# Substitutions in a minibinder designed against ribonuclease VapC

The target was ribonuclease VapC from Myxococcota.

Target sequence: MIEFLDSSALVKRYVPEPGSALIRRLCASGEIAVSRVVFAEVAAAVARASREGGLTDDDRDRVLDQLADDVDAFQTIELRRAVVEATRPLVTRHPLRGYDAVQLASAMAIQGRGRSLRFWSADSRLVAAARSEGLRAQIPA

Starting binder sequence: MKYTFDDLSEEDKLLYLVLGDIIDKNEVTGKEAFNFLKIVSGDEEVVDKIMWLLYGDDAEEAKKN

A model of the two together, with the target as the first chain:
Amino acid sequence: MIEFLDSSALVKRYVPEPGSALIRRLCASGEIAVSRVVFAEVAAAVARASREGGLTDDDRDRVLDQLADDVDAFQTIELRRAVVEATRPLVTRHPLRGYDAVQLASAMAIQGRGRSLRFWSADSRLVAAARSEGLRAQIPA
Amino acid sequence: MKYTFDDLSEEDKLLYLVLGDIIDKNEVTGKEAFNFLKIVSGDEEVVDKIMWLLYGDDAEEAKKN
């Protein structure tokens, strides 16, 4: 079972929120997959939290270092032709932003190769879209 | 005008659009966008094209801010 984490799920590994204990457990023992773009989105969210006073500069830098290390540990799905082609119909079928559609398309590419997959997102709209596309999808709690 | 959107490959067009959304959502600085783009792309030519499309003539100054 591959555990695919979108940006809203992955951020819980680094920043304490509801669902963090579950996500950290999945990362410790599971086979984790993410989109290449998730690193930019998580890094941007952490940098914003630091500017707004939610993290110290030291905490921000530590999280960014941890995120960089995780790139090597996770199965990272690149923005290749298969993902690009899958993204277009998703934005037509669902009211998704590009970064959401790319993450959903990446998960669909894994399942299309015959791998068993579970999609994780804190965004209920994205979970609903994933389910309508035939993915097993859950909100981390 | 150094680059246009149509100069990008289909893969890089998608990256450009996604990065633009991330910048807007999180009020990302030019320096942060540059660093994120280097992490995600890893191709200096692609990074240069996308930074110019995002910031235009301000791209070199944006990389420092």

All structures and effects on binding were predicted by computer rather than measured.

Round 1. V28N with E32I lowered computed binding sharply. In the starting design, binder Val28 rested against target Ala44 from a loop, and Glu32 in the second helix formed a salt bridge with target Arg51. The variant could not be placed reliably on the target. Losing either the nonpolar contact or the charge pair could have been responsible.

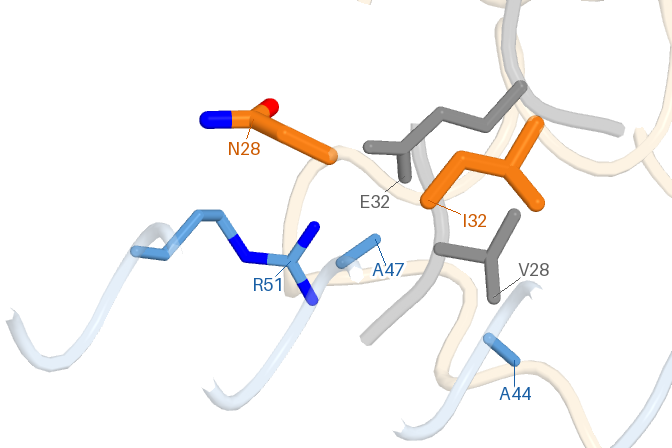
V28N and E32I near target Ala44, Ala47 and Arg51, with old side chains in gray, new ones in orange and target residues in blue. Only one of the repeated predictions is pictured each time, with dashes for its possible hydrogen bonds; the description keeps to bonds found in a majority of the models.

Round 2. With D21I and T29E, the binder was predicted to bind much more weakly. Asp21, in its first helix, had lain against target Tyr99, while loop residue Thr29 only grazed target Arg51. No dependable complex emerged, so the effects of removing one carboxylate and adding another could not be separated.

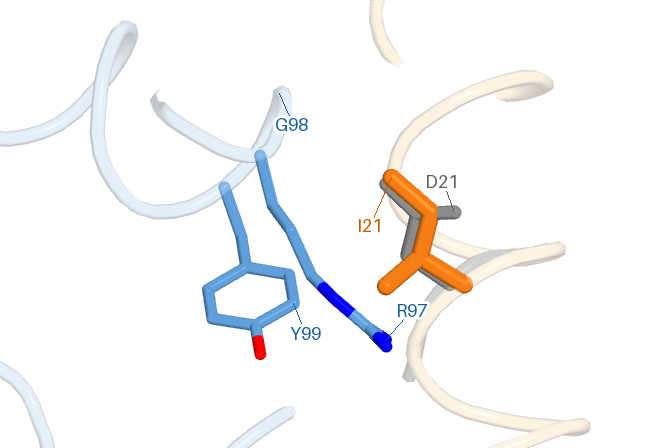
D21I beside target Arg97, Gly98 and Tyr99, with the variant superimposed on the earlier design's pose.

Round 3. F36M with E61K came out ahead in the prediction and became the baseline. Binder Phe36 had covered target Ala40, Ala43 and Ala44; methionine kept Ala40 and Ala44, while binder Glu32 gained contact with target Ala47 and binder Val40 with target Ala40. A flexible side chain may have settled more easily on this alanine-rich helix. Binder position 61 made no persistent target contact in either form, but its charge reversal may also have contributed.

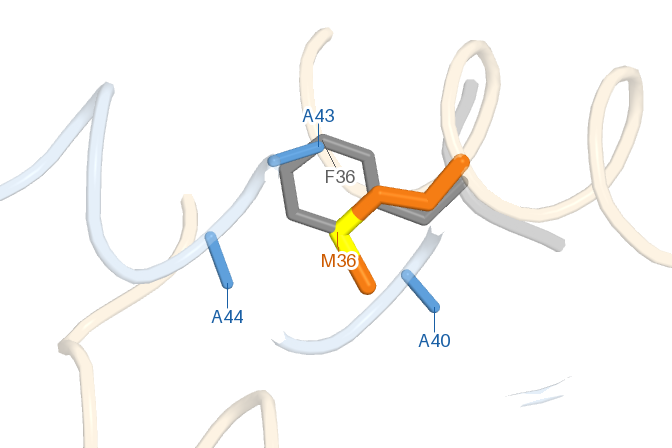
F36M against target Ala40, Ala43 and Ala44.

Round 4. I39F alone raised computed binding and was carried forward. Binder Ile39, in the second helix, had contacted only the target's Phe39. The new ring also reached target Arg36, Ala68, Val71 and Asp72, and neighboring contacts shifted, with binder Val40 moving from target Ala40 to Val37. The longer hydrophobic side chain probably covered surface that isoleucine had left exposed.

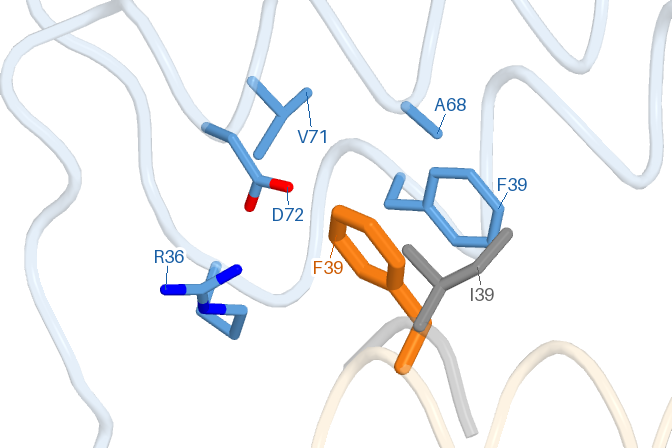
I39F among target Arg36, Phe39, Ala68, Val71 and Asp72.

Round 5. E11K with L14M underperformed the baseline by a wide margin in silico. Binder Glu11 had contacted target Arg80 and Val84, whereas lysine touched Leu79 instead. At binder position 14, methionine kept leucine's contacts with target Val84, Thr87 and Val102 but lost Leu79. A positive charge near Arg80, a poorer hydrophobic fit, or both could explain the decline.

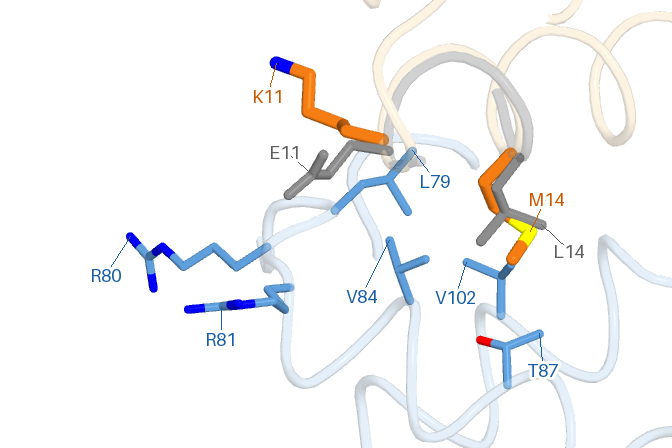
E11K and L14M near target Leu79, Arg80, Arg81, Val84, Thr87 and Val102.

Round 6. E10P with E27Q left computed binding essentially unchanged, and the baseline was retained. Binder position 10 stayed peripheral, with proline brushing target Arg81 as well as Val84, and binder Glu11 gained a salt bridge to Arg81. Gln27 preserved the binder loop's backbone hydrogen bond to target Arg51, suggesting that this position did not need a negative charge.

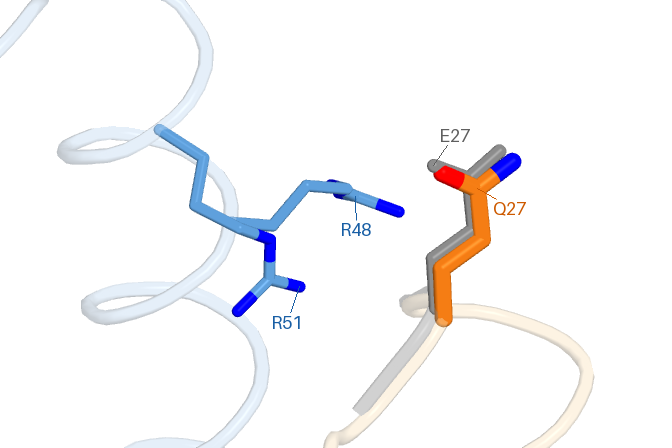
E27Q beside target Arg48 and Arg51.

Round 7. The combination of E27Y and V40Y fell far behind in the prediction. Binder Glu27 had made the backbone hydrogen bond to target Arg51, and binder Val40 had sat against target Arg36 and Val37. The variant's position on the target was too uncertain to interpret. Crowding where a ring replaced the compact valine was plausible, but this round did not isolate it.

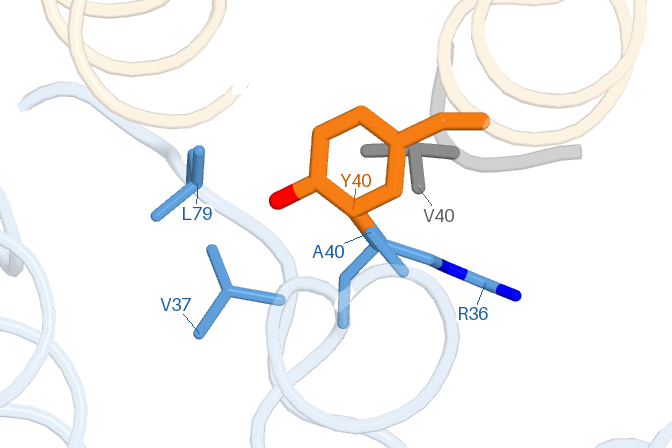
V40Y near target Arg36, Val37, Ala40 and Leu79.

Round 8. L14I with F39M was predicted to bind more weakly. Binder Ile14 retained only target Val84, giving up Leu79, Thr87 and Val102. Binder Met39 kept target Phe39 and Val71 and added Leu67, but lost Arg36, Ala68 and Asp72. Both sites thus covered less of the target; at position 14, isoleucine's branching near the backbone may have limited its reach.

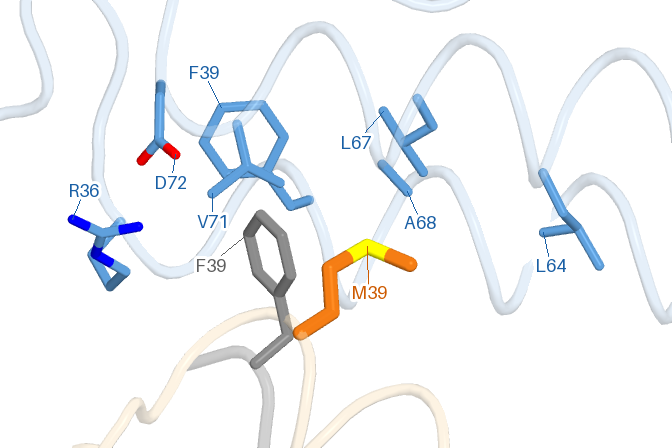
F39M among target Arg36, Phe39, Leu64, Leu67, Ala68, Val71 and Asp72.

Round 9. L14F and V40T together sent computed binding steeply down. Binder Leu14 had fitted among target Leu79, Val84, Thr87 and Val102, and binder Val40 against target Arg36 and Val37. No trustworthy pose was obtained. The ring may have been too bulky for the first site, or threonine's hydroxyl too polar for the second.

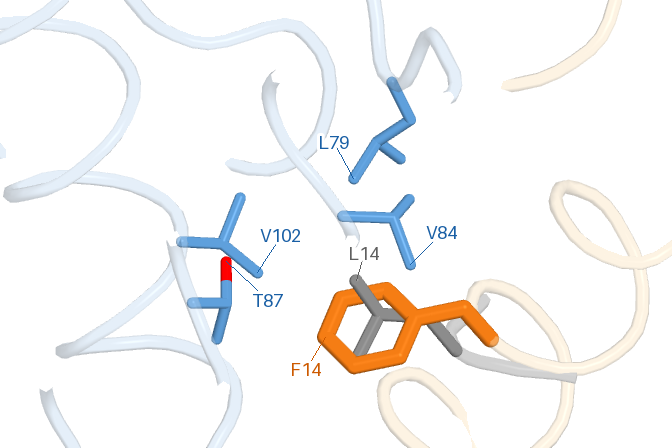
L14F beside target Leu79, Val84, Thr87 and Val102.

Round 10. N26Y with V40Q underperformed in silico. Binder Tyr26 kept asparagine's contacts with target Ala44, Arg48 and Arg51, reached Ala45 and hydrogen-bonded to Glu41. Binder Gln40 bonded to the backbone of target Arg36 but lost Val37, and binder Met36 and Phe39 also shed contacts. The added hydrogen bonds may not have compensated for looser packing along the second helix.

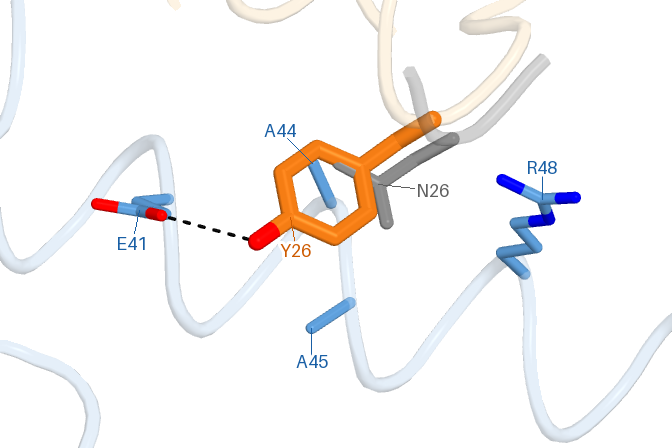
N26Y near target Glu41, Ala44, Ala45 and Arg48.

Round 11. E32K alone produced a large drop in computed binding. It replaced the binder's salt-bridge partner for target Arg51 with a like charge, and the complex could no longer be modelled with confidence. This implicated the acid at position 32, whose removal could also have accounted for round 1.

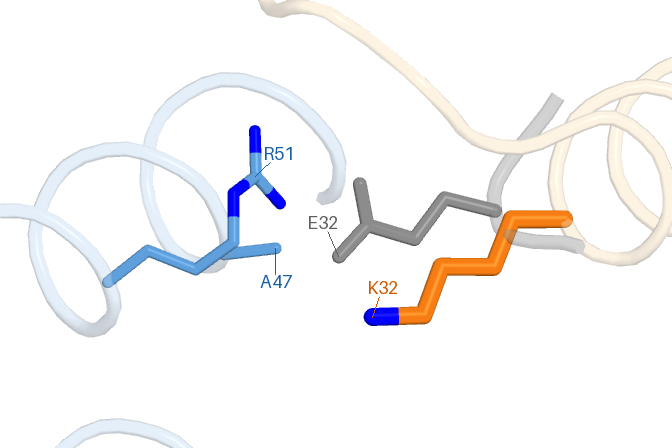
E32K beside target Ala47 and Arg51.

Round 12. A variant carrying L14I and E27I was predicted to bind far more weakly. It altered the binder leucine on the target's Leu79 and Val84 patch and the loop residue bonded to target Arg51, and it yielded no reliable pose. L14I had accompanied a smaller decline in round 8, so Ile27 may have added a penalty, perhaps by constraining the loop backbone.

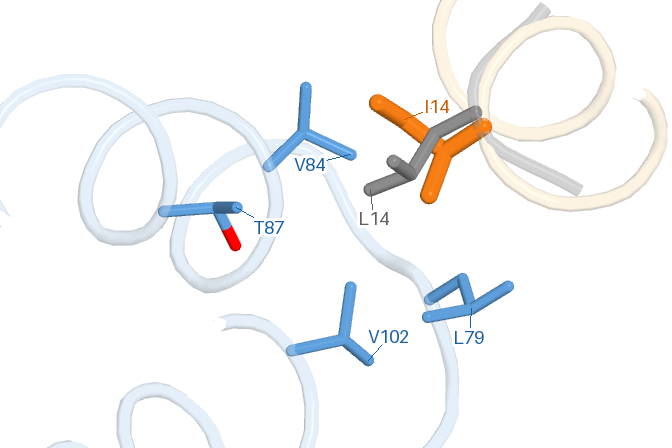
L14I near target Leu79, Val84, Thr87 and Val102.

Round 13. D21Y alone came out far behind in the prediction. In the baseline, binder Asp21 formed a salt bridge with target Arg97 and lay against Tyr99. Tyrosine touched both residues but could not pair charges, and binder Val28 lost target Ala44. Together with round 2, this suggested that hydrophobic contact was a poor replacement for the small acid.

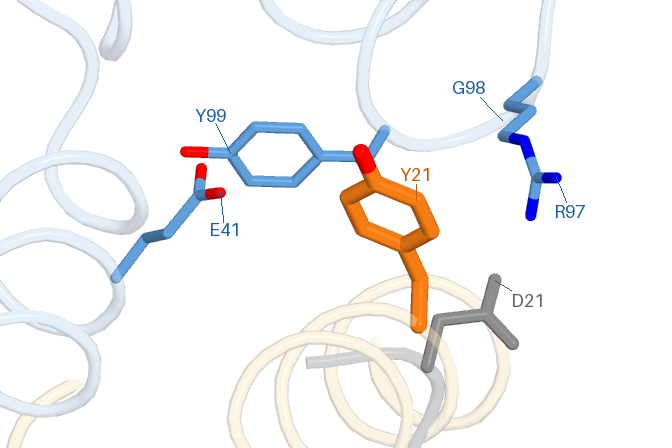
D21Y among target Glu41, Arg97, Gly98 and Tyr99.

Round 14. K25Y with E27Y outperformed the baseline in silico and replaced it. Binder Tyr25 gave up lysine's salt bridge to target Glu41 and hydrogen bond to Tyr99, but lay against Arg97, while binder Tyr27 added contact with target Arg48. The backbone hydrogen bonds from these positions to target Arg48 and Arg51 survived. Aromatic rings can associate favorably with arginine, which may explain the gain, although neither substitution was tested alone. Tolerance of Tyr27 here pointed to V40Y as the likelier liability in round 7.

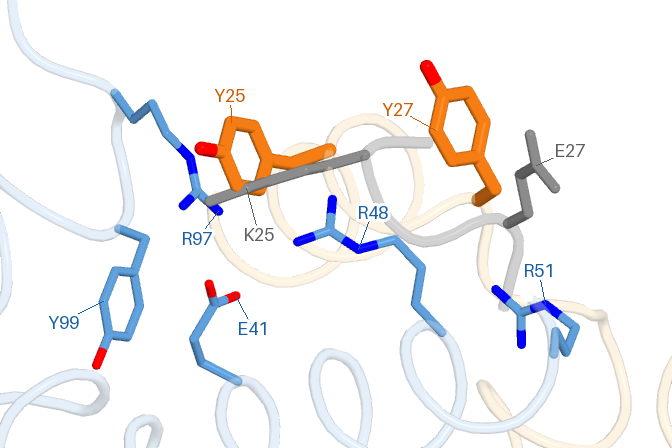
K25Y and E27Y near target Glu41, Arg48, Arg51, Arg97 and Tyr99.

Round 15. With L19I and F39M, computed binding went up, and both substitutions were kept. Binder position 19 only skimmed target Ala40 before and after. Binder Met39 retained target Phe39 and Val71 but lost Ala68, so the contacts did not explain the gain. Methionine's acceptability in this background made L14I the stronger suspect in round 8.

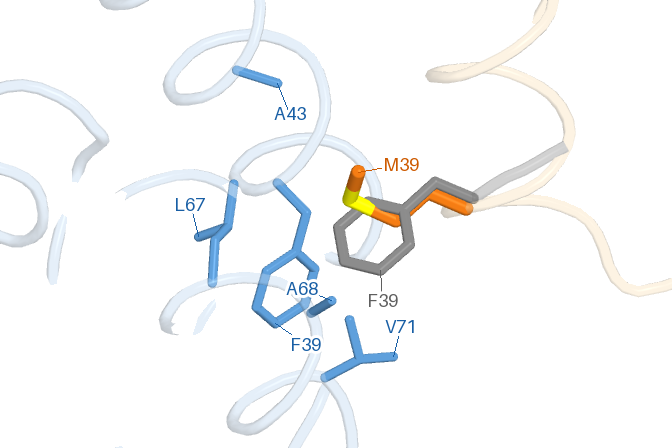
F39M beside target Phe39, Ala43, Leu67, Ala68 and Val71.

Round 16. E10M with V18I was predicted to bind much more weakly. Binder Met10 settled against target Arg81 and Val84, where glutamate had made only glancing contact, and binder Ile18 added target Val102 to Val37 and Tyr99. However, binder Asp21 lost its salt bridge to target Arg97, and binder Leu15 left target Leu79. The extra bulk may have displaced the first helix.

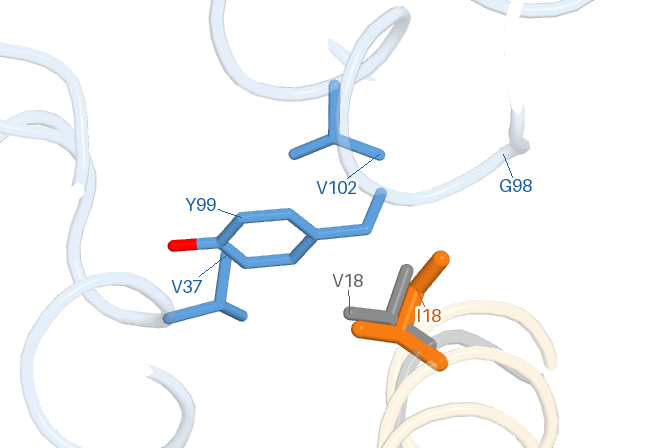
V18I among target Val37, Gly98, Tyr99 and Val102.

Round 17. After E10K and L15K, computed binding fell markedly. Binder Lys10 remained at the edge of target Val84, and Lys15 still touched target Leu79 as leucine had. Binder Glu11 lost Leu79, and the salt bridge from binder Asp21 to target Arg97 again disappeared. Added positive charge probably suited this hydrophobic, arginine-bordered patch poorly.

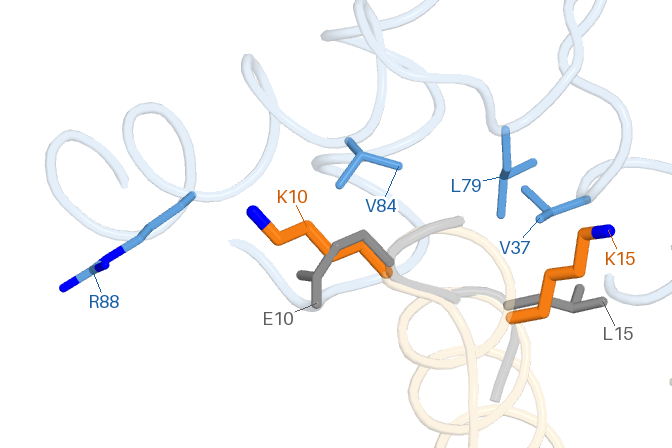
E10K and L15K near target Val37, Leu79, Val84 and Arg88.

Round 18. N26Y with E32W trailed the baseline badly in the prediction. Binder Tyr26 preserved asparagine's hydrogen bonds to target Glu41 and Arg51 and extended to Ala45. Binder Trp32 contacted target Ala47, Arg60 and Leu64 at the cost of the Arg51 salt bridge, and binder Asp21 also lost target Arg97. As in rounds 1 and 11, removing Glu32 was a plausible cause, although a cost from Tyr26 could not be excluded.

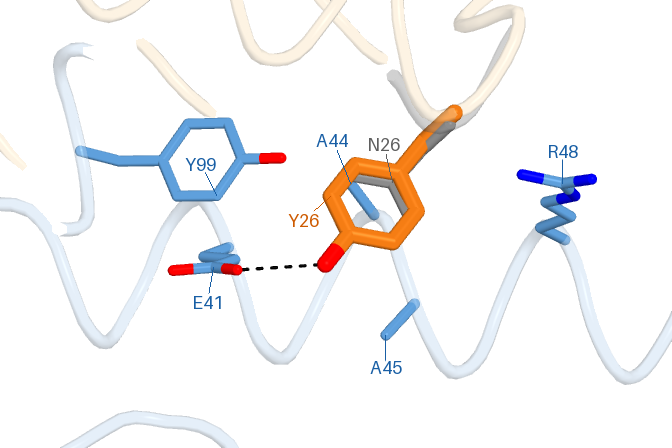
N26Y beside target Glu41, Ala44, Ala45, Arg48 and Tyr99.

The best design came from round 15 and carried L19I, K25Y, E27Y, F36M, I39M and E61K relative to the start. It was predicted to bind far more tightly than the starting design, with a confidently modelled interface.

Final binder sequence: MKYTFDDLSEEDKLLYLVIGDIIDYNYVTGKEAFNMLKMVSGDEEVVDKIMWLLYGDDAEKAKKN

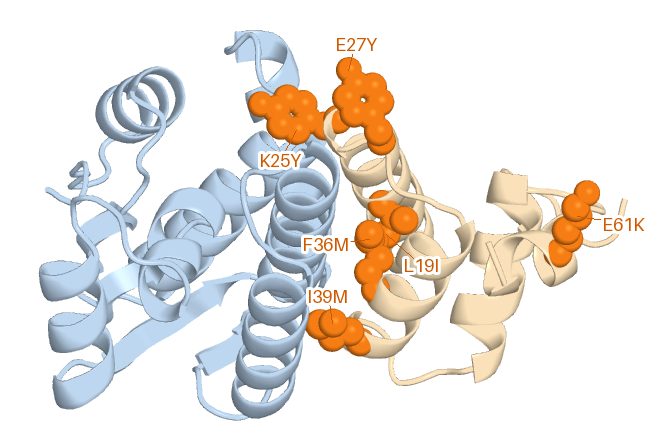
The final complex, with the target in pale blue, the binder in pale orange and side chains that differ from the start as orange spheres.

Overall, the predictions favored a binder that combined fitted hydrophobic side chains with acids facing the target's arginines. The clearest preferences, each supported by a single substitution, were for binder Glu32 opposite target Arg51, Asp21 opposite target Arg97, and a hydrophobe longer than isoleucine at position 39, against target Phe39 and Val71. Phenylalanine and methionine both served there.

Evidence from paired substitutions favored keeping binder Leu14 and Leu15 on the patch around target Leu79, Glu11 beside target Arg80, Val18 against target Val37 and Tyr99, and a compact, nonpolar Val40 by target Arg36. It also supported methionine at binder position 36 over the target's alanine-rich helix, and tyrosines at 25 and 27 against target Arg97 and Arg48, with the backbone hydrogen bonds of binder residues 25 to 27 intact. The predictions disfavored removing the paired acids, adding lysines near target Leu79 and Arg80, and reshaping binder positions 14, 18 and 40, even where a variant gained new contacts.